Nanobody design against a Mycobacterium ahvazicum thioesterase

The target is a thioesterase from Mycobacterium ahvazicum, possibly one domain of it: MNVVHYLDFGSDAADALVRRIGVDETYRAKRRLGLFTAEHHLRYYSELIKDDTVDVYARVLQRSAKVVHLMSFTVDRHRQRLSGTLEIVLVHVDLVRRRPEAIPADIAAGLDEHIGSSSRLGWVAPICGAMGVRP

The starting nanobody, numbered sequentially along the chain, is: QVQLQESGGGLVQAGGSLRLSCVASGRTFSLRRFVWFRQAPGKERKFVAAIFRSRASYAESVKGRFTISRDNAKNTVHLQMNSLKPEDTAVYYCHSYSNSDPGDYWGKGTQVTVSS

Computed backbone of the complex, before any changes:
Amino acid sequence: MNVVHYLDFGSDAADALVRRIGVDETYRAKRRLGLFTAEHHLRYYSELIKDDTVDVYARVLQRSAKVVHLMSFTVDRHRQRLSGTLEIVLVHVDLVRRRPEAIPADIAAGLDEHIGSSSRLGWVAPICGAMGVRP
Amino acid sequence: QVQLQESGGGLVQAGGSLRLSCVASGRTFSLRRFVWFRQAPGKERKFVAAIFRSRASYAESVKGRFTISRDNAKNTVHLQMNSLKPEDTAVYYCHSYSNSDPGDYWGKGTQVTVSS
């Protein structure tokens, strides 16, 4: 499995998550707001064998007024183990002014619900420590 | 900059098929997201289908009947529309954006009319 596939898997899962929260093509077109990818950090834990089936999950780690910190997880279905992670920083932007813009209350509430769900998991996300909303 | 040109619209009987095309100009076609929207007379613009890389998504009203695809070599996105219904009558717009730049681009639209 090459690096492009891990990036694709992780990005697709993160995209699906933010779309479920309400940041989709209609949100972009009507509200003129969107999410801009600022950073990626990719980690590899185990090699996938050709024709392996994977499950890909995404979690919201934290957010600020304008930034979302996420992680997606690629899991080897056959061995039930983590194969890789993609850590992602997204910036919420005003598409007209082309500047960072505060996340609207409805989207923020959805993000916060997902942060609450993620914090109840039985393990800690393997963040790199150099990105996100951390001091 | 990106310019988008739709084609393939027309008049078709209910149950028929049409294939829309959207030809995009500019660099980074393979990195861009493409969306079909449609607008019926007197209605707001509605999401139809989207494609990013190899992943597609669809409005519930078109699932199983419409297929979005892309041809990176020709900088073209297609919307294959099967089992067309009068309710599908609308102007269909190609829309493109990227999470890596603020550009937000729309085509001029192509009319699809489905007669009963």
């Amino acid at each position: 499995m090459n690096v492009v596939h891990y990036l694709d898997f992780g990005s697709d899962a993160a995209d699906a998550l933010v779309r479920r929260i309400g940041v989709d093509e209609t949100y972009r077109a009507k509200r003129r707001l969107g999410l801009f990818t600022a950073e990626h950090h990719l980690r590899y834990y185990s090699e996938l064998i050709k024709d392996d089936t994977v499950d890909v999950y995404a979690r919201v780690l934290q957010r600020s007024a304008k930034v979302v910190h996420l992680m997606s997880f690629t899991v080897d279905r056959h061995r039930q183990r983590l194969s890789g992670t993609l850590e992602i920083v997204l910036v919420h932007v005003d598409l007209v002014r082309r500047r960072p813009e505060a996340i609207p209350a409805d989207i923020a509430a959805g993000l916060d619900e997902h942060i609450g769900s993620s914090s109840r998991l039985g393990w800690v996300a393997p963040i790199c420590g150099a990105m996100g909303v951390r001091p | 900059q990106v310019q988008l040109q739709e084609s393939g619209g027309g008049l078709v009987q209910a149950g028929g098929s049409l294939r829309l095309s959207c030809v995009a100009s500019g660099r980074t076609f393979s990195l861009r997201r493409f969306v079909w929207f449609r607008q019926a007379p007197g209605k707001e613009r509605k999401f139809v289908a989207a494609i990013f890389r190899s992943r597609a998504s669809y409005a519930e009203s078109v699932k199983g009947r419409f297929t979005i695809s892309r041809d990176n070599a020709k900088n073209t996105v297609h919307l294959q529309m099967n089992s067309l219904k009068p309710e599908d009558t609308a102007v269909y717009y190609c829309h493109s954006y990227s999470n890596s730049d603020p550009g937000d681009y729309w085509g001029k639209g192509t009319q699809v009319t489905v007669s009963s």

All structures and binding outcomes here come from computational prediction, and none has been measured in an experiment.

The first step, R55N in the binder's CDR2, leaves predicted affinity about the same. R55 lies against target D12 and forms a salt bridge with it, while the shorter, neutral asparagine makes no lasting contact. Binder R53 picks up a salt bridge to D12, which may compensate. The starting design remains the parent sequence.

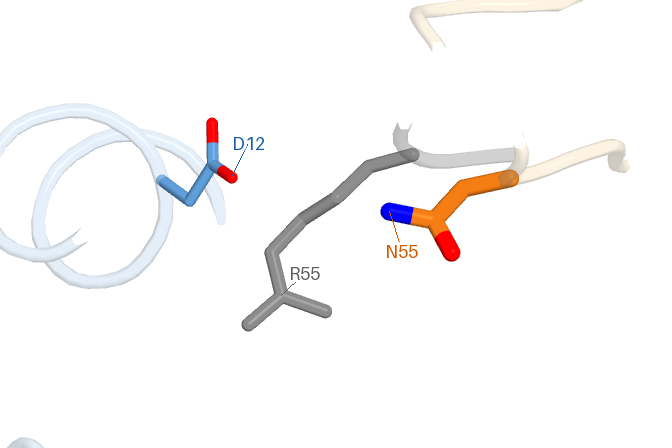
R55N beside target D12, with the old side chain in gray, the new one in orange and target residues in blue. Dashes in these pictures mark polar contacts in a single prediction; the discussion ignores those that don't recur across predictions.

With Y97K in CDR3, predicted affinity falls sharply. The tyrosine hydrogen-bonds to target E25 and rests against both E25 and R28. With lysine, the model cannot place the nanobody reliably. A flexible cation could in principle pair with E25, but it probably cannot stand in for the broad ring. Y97 stays.

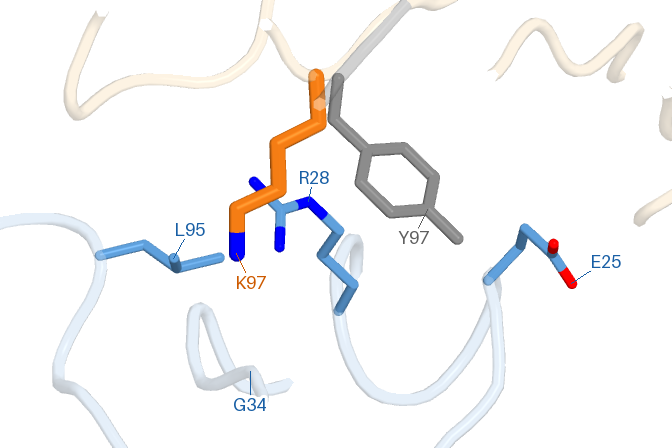
Y97K laid onto the earlier design's pose, with target E25, R28, G34 and L95.

R53N in CDR2 has a roughly neutral predicted effect. Asparagine still touches target D8 and trades the salt bridge there for a hydrogen bond to D12. Elsewhere, binder F52 meets target S11, and binder Y97 loses its contacts with E25. The gains and losses seem to balance, and the parent sequence is unchanged.

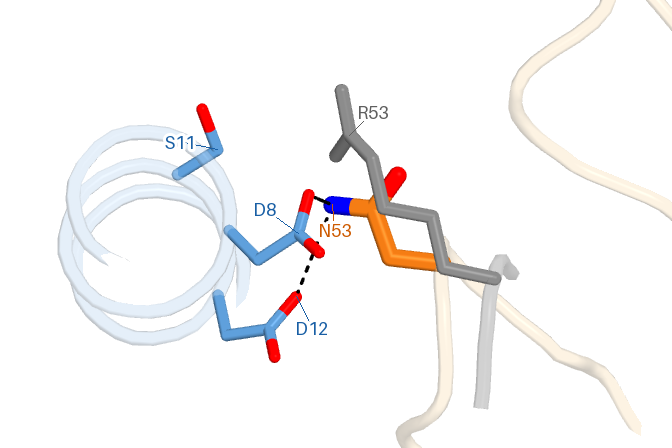
R53N with target D8, S11 and D12.

The CDR3 pair Y97D/N99M ranks far worse and is dropped. In the parent sequence, Y97 contacts target E25 and R28, and N99 makes a backbone-to-backbone hydrogen bond with target T37. The variant has no dependable binding mode. Losing the ring and putting an acid near E25 is a plausible cause, but the two replacements cannot be separated.

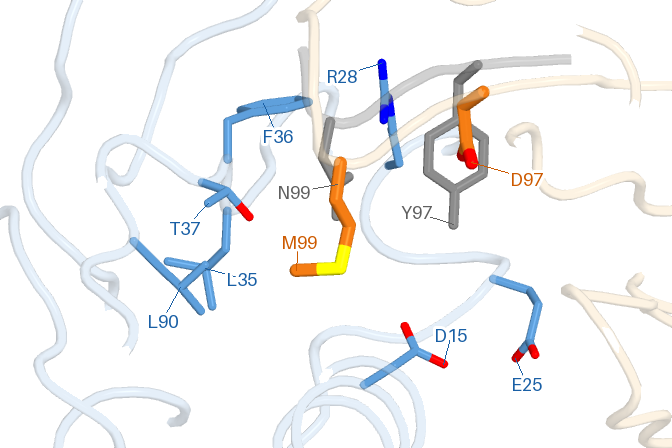
Y97D/N99M with target residues including E25, R28 and T37.

For Y97E alone, the predicted effect is negative, and the position of the nanobody is again uncertain. Glutamate might suit target R28, but it could repel the neighboring E25. Since both charges rank below tyrosine, this site probably prefers a neutral ring that can lie against both residues. Y97 is retained.

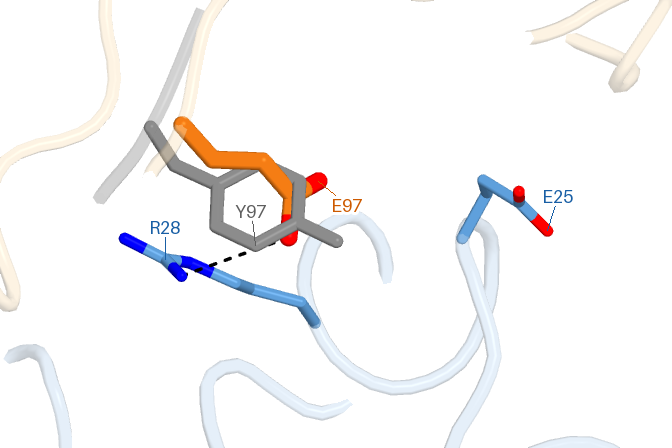
Y97E with target E25 and R28.

Predicted affinity rises with S100Y in CDR3. Serine only grazes target F36, whereas tyrosine reaches T37 and H40 on the target's strands. The larger ring likely covers surface that serine leaves open. Binder R53 also gains a salt bridge to target D12. This variant becomes the parent sequence.

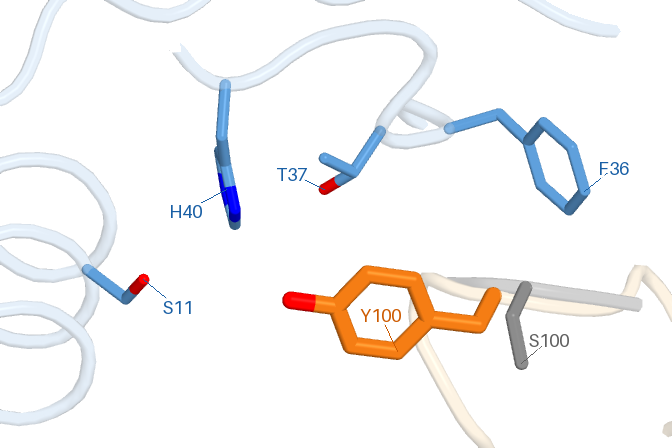
S100Y with target S11, F36, T37 and H40.

V35M in CDR1 has a strongly negative predicted effect. Valine sits against target E25, which binder F37, F47 and Y97 also surround. The methionine variant yields no reliable complex, perhaps because the longer side chain crowds this cluster. V35 is kept.

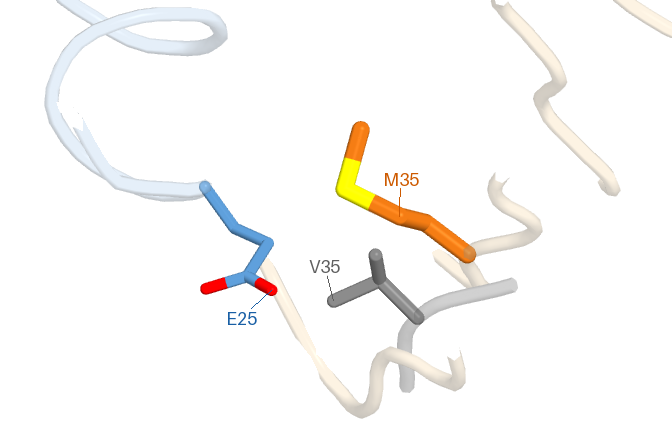
V35M beside target E25.

The next step, R33Y in CDR1, ranks about level with the parent sequence. The salt bridge to target D15 becomes a hydrogen bond, and binder Y97 gains a hydrogen bond to target R19. D15 appears to accept either a charged or a neutral donor. The replacement is not carried forward.

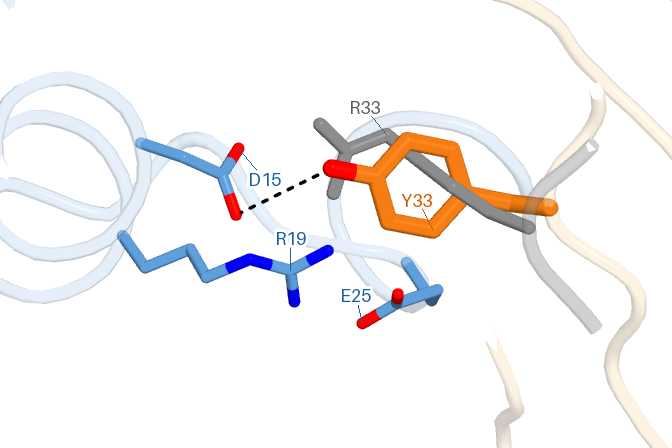
R33Y with target D15, R19 and E25.

Y100G makes predicted affinity fall. The ring's contacts with target T37 and H40 disappear, and glycine merely brushes F36, as serine did. Binder P102 also loses contact with target R98. This supports the idea that position 100 needs reach, and tyrosine stays.

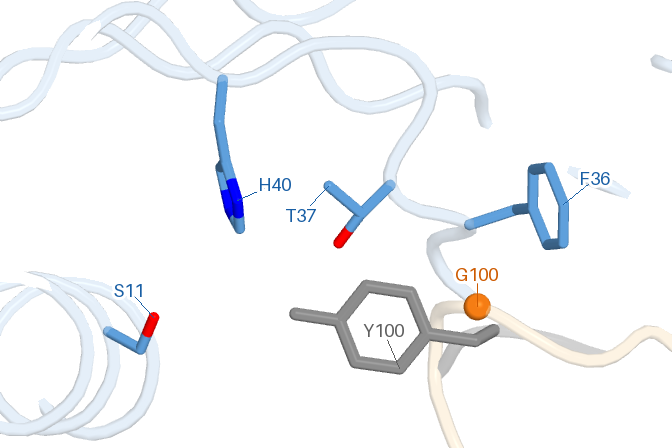
Y100G with target S11, F36, T37 and H40.

Y100T/D104N, both in CDR3, ranks worse. Threonine only skims target F36 and T37, and neutral N104 gives up the aspartate's salt bridges to target R28 and R32 without forming any stable contact. Binder P102 again loses target R98. Either replacement could contribute, and neither is kept.

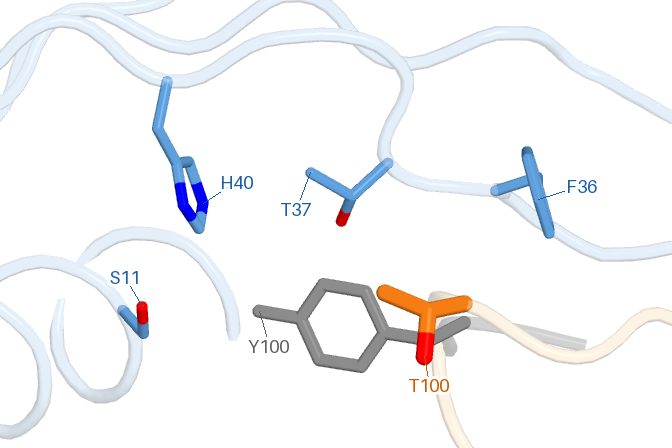
Y100T with target S11, F36, T37 and H40.

The predicted effect of P102M in CDR3 is positive. Proline touches target F36 and R98, while methionine keeps R98 and exchanges F36 for V93. A long, flexible, nonpolar side chain likely fits well between the valine and the arginine's aliphatic stem. Binder Y97 adds a hydrogen bond to target R19 and binder N99 adds one to target T37, although binder A50 loses touch with target E25. M102 joins Y100 in the parent sequence.

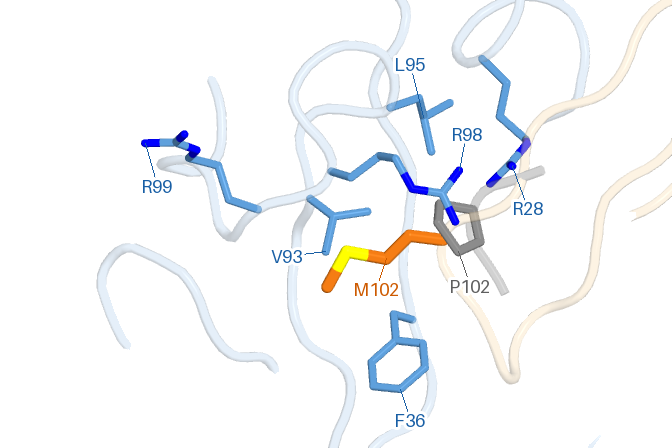
P102M with target R28, F36, V93, L95, R98 and R99.

D101K in CDR3 hardly moves predicted affinity. Both side chains have only marginal contact with target F36, which may be why reversing the charge matters little. The two hydrogen bonds just gained are lost, as is the salt bridge from binder D104 to target R32, while the A50 contact returns. The parent sequence keeps D101.

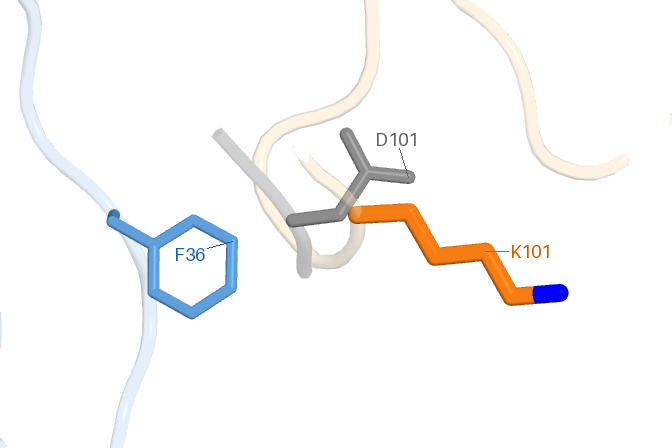
D101K beside target F36.

R55K/G103Q, spanning CDR2 and CDR3, ranks better. Lysine lies against target D12 as arginine did. Glycine just reaches target R28 and R98, and glutamine only just reaches R98. Nearby, binder M102 gains contact with target L95, while binder D104 loses its salt bridge to target R32. The replaced residues' own contacts do not explain the gain, and neither replacement can be credited alone. Both enter the parent sequence.

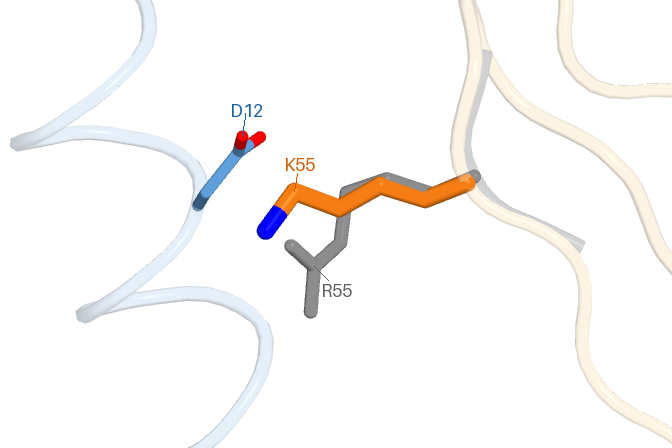
R55K beside target D12.

Predicted affinity drops steeply with R53G/M102D. Glycine removes the CDR2 salt bridges to target D8 and D12. Aspartate forms a salt bridge with target R98 but gives up the methionine's nonpolar contacts with V93 and L95. The new ion pair apparently cannot offset these losses, though the share of each replacement is unknown. The pair is discarded.

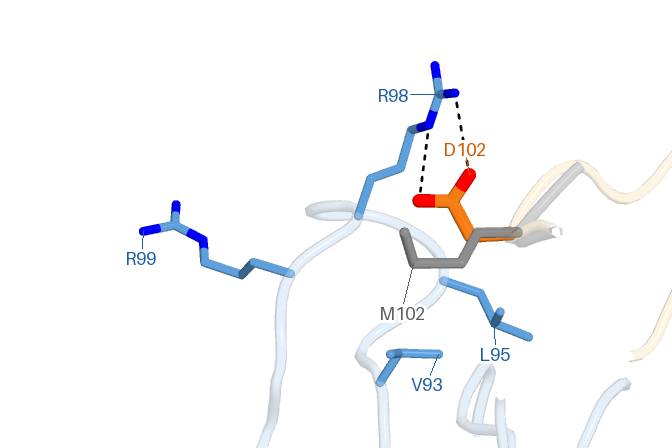
M102D with target V93, L95, R98 and R99.

F52R/H95Y, in CDR2 and CDR3, produces no clear change in rank. F52 is at the fringe of target D12, while arginine settles against D15 but brings its charge close to target R19, so attraction and repulsion may cancel. H95 lightly touches target R28, and tyrosine adds only faint contacts with A29 and R32. Binder R53 loses its salt bridge to D12. The parent sequence stands.

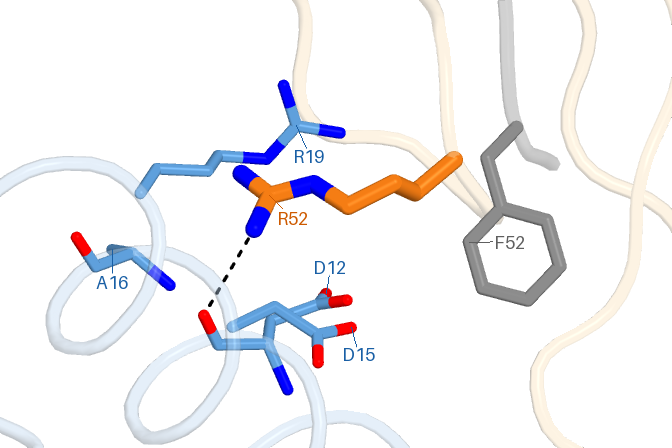
F52R with target D12, D15, A16 and R19.

For Y97F/D104W, the predicted effect is strongly negative, and the model finds no trustworthy placement. Phenylalanine keeps the ring but lacks the hydroxyl that hydrogen-bonds to target R19 and E25. Tryptophan puts bulk where aspartate forms a salt bridge with target R28. Either change could be responsible, and neither is adopted.

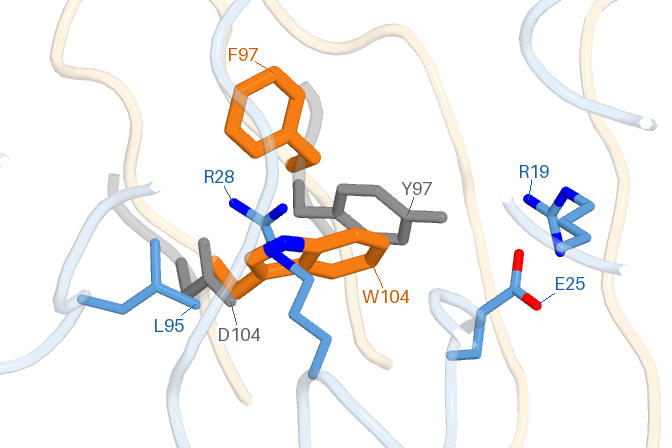
Y97F/D104W laid onto the earlier design's pose, with target R19, E25, R28 and L95.

The best design overall carries R55K/S100Y/P102M/G103Q. It ranks far better than the start, and its interface is predicted with confidence: QVQLQESGGGLVQAGGSLRLSCVASGRTFSLRRFVWFRQAPGKERKFVAAIFRSKASYAESVKGRFTISRDNAKNTVHLQMNSLKPEDTAVYYCHSYSNYDMQDYWGKGTQVTVSS

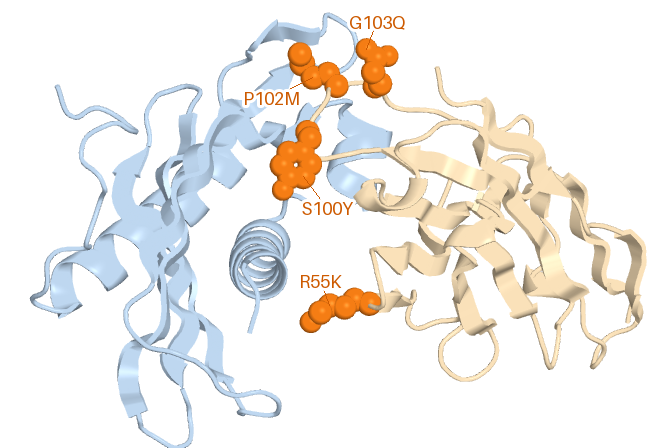
The final complex, with the target in pale blue, the binder in pale orange and side chains that differ from the start as orange spheres.

Against this target, the predictions favor keeping the cluster around target E25, R28 and A29, made by binder V35, F37, F47, Y97 and W106. Position 35 does better with compact valine than with methionine, and every variant lacking tyrosine at 97 ranks worse. Binder D104 pairs with target R28 and binder E44 with target K30. D104 is changed only alongside other replacements and E44 never, so their individual worth is uncertain.

Along the target's strands and the adjoining loop, the predictions favor CDR3 side chains with reach. Next to the backbone hydrogen bond from binder N99 to target T37, position 100 suits an aromatic ring against target T37 and H40, and position 102 suits a long nonpolar side chain against target V93, L95 and R98.

The target's acidic D8, D12 and D15 are met by binder R53, K55 and R33, and each of these positions tolerates a neutral hydrogen-bonding replacement when changed singly. The predictions argue against a charge at 97, methionine at 35, small residues at 100, and combining glycine at 53 with an acid at 102.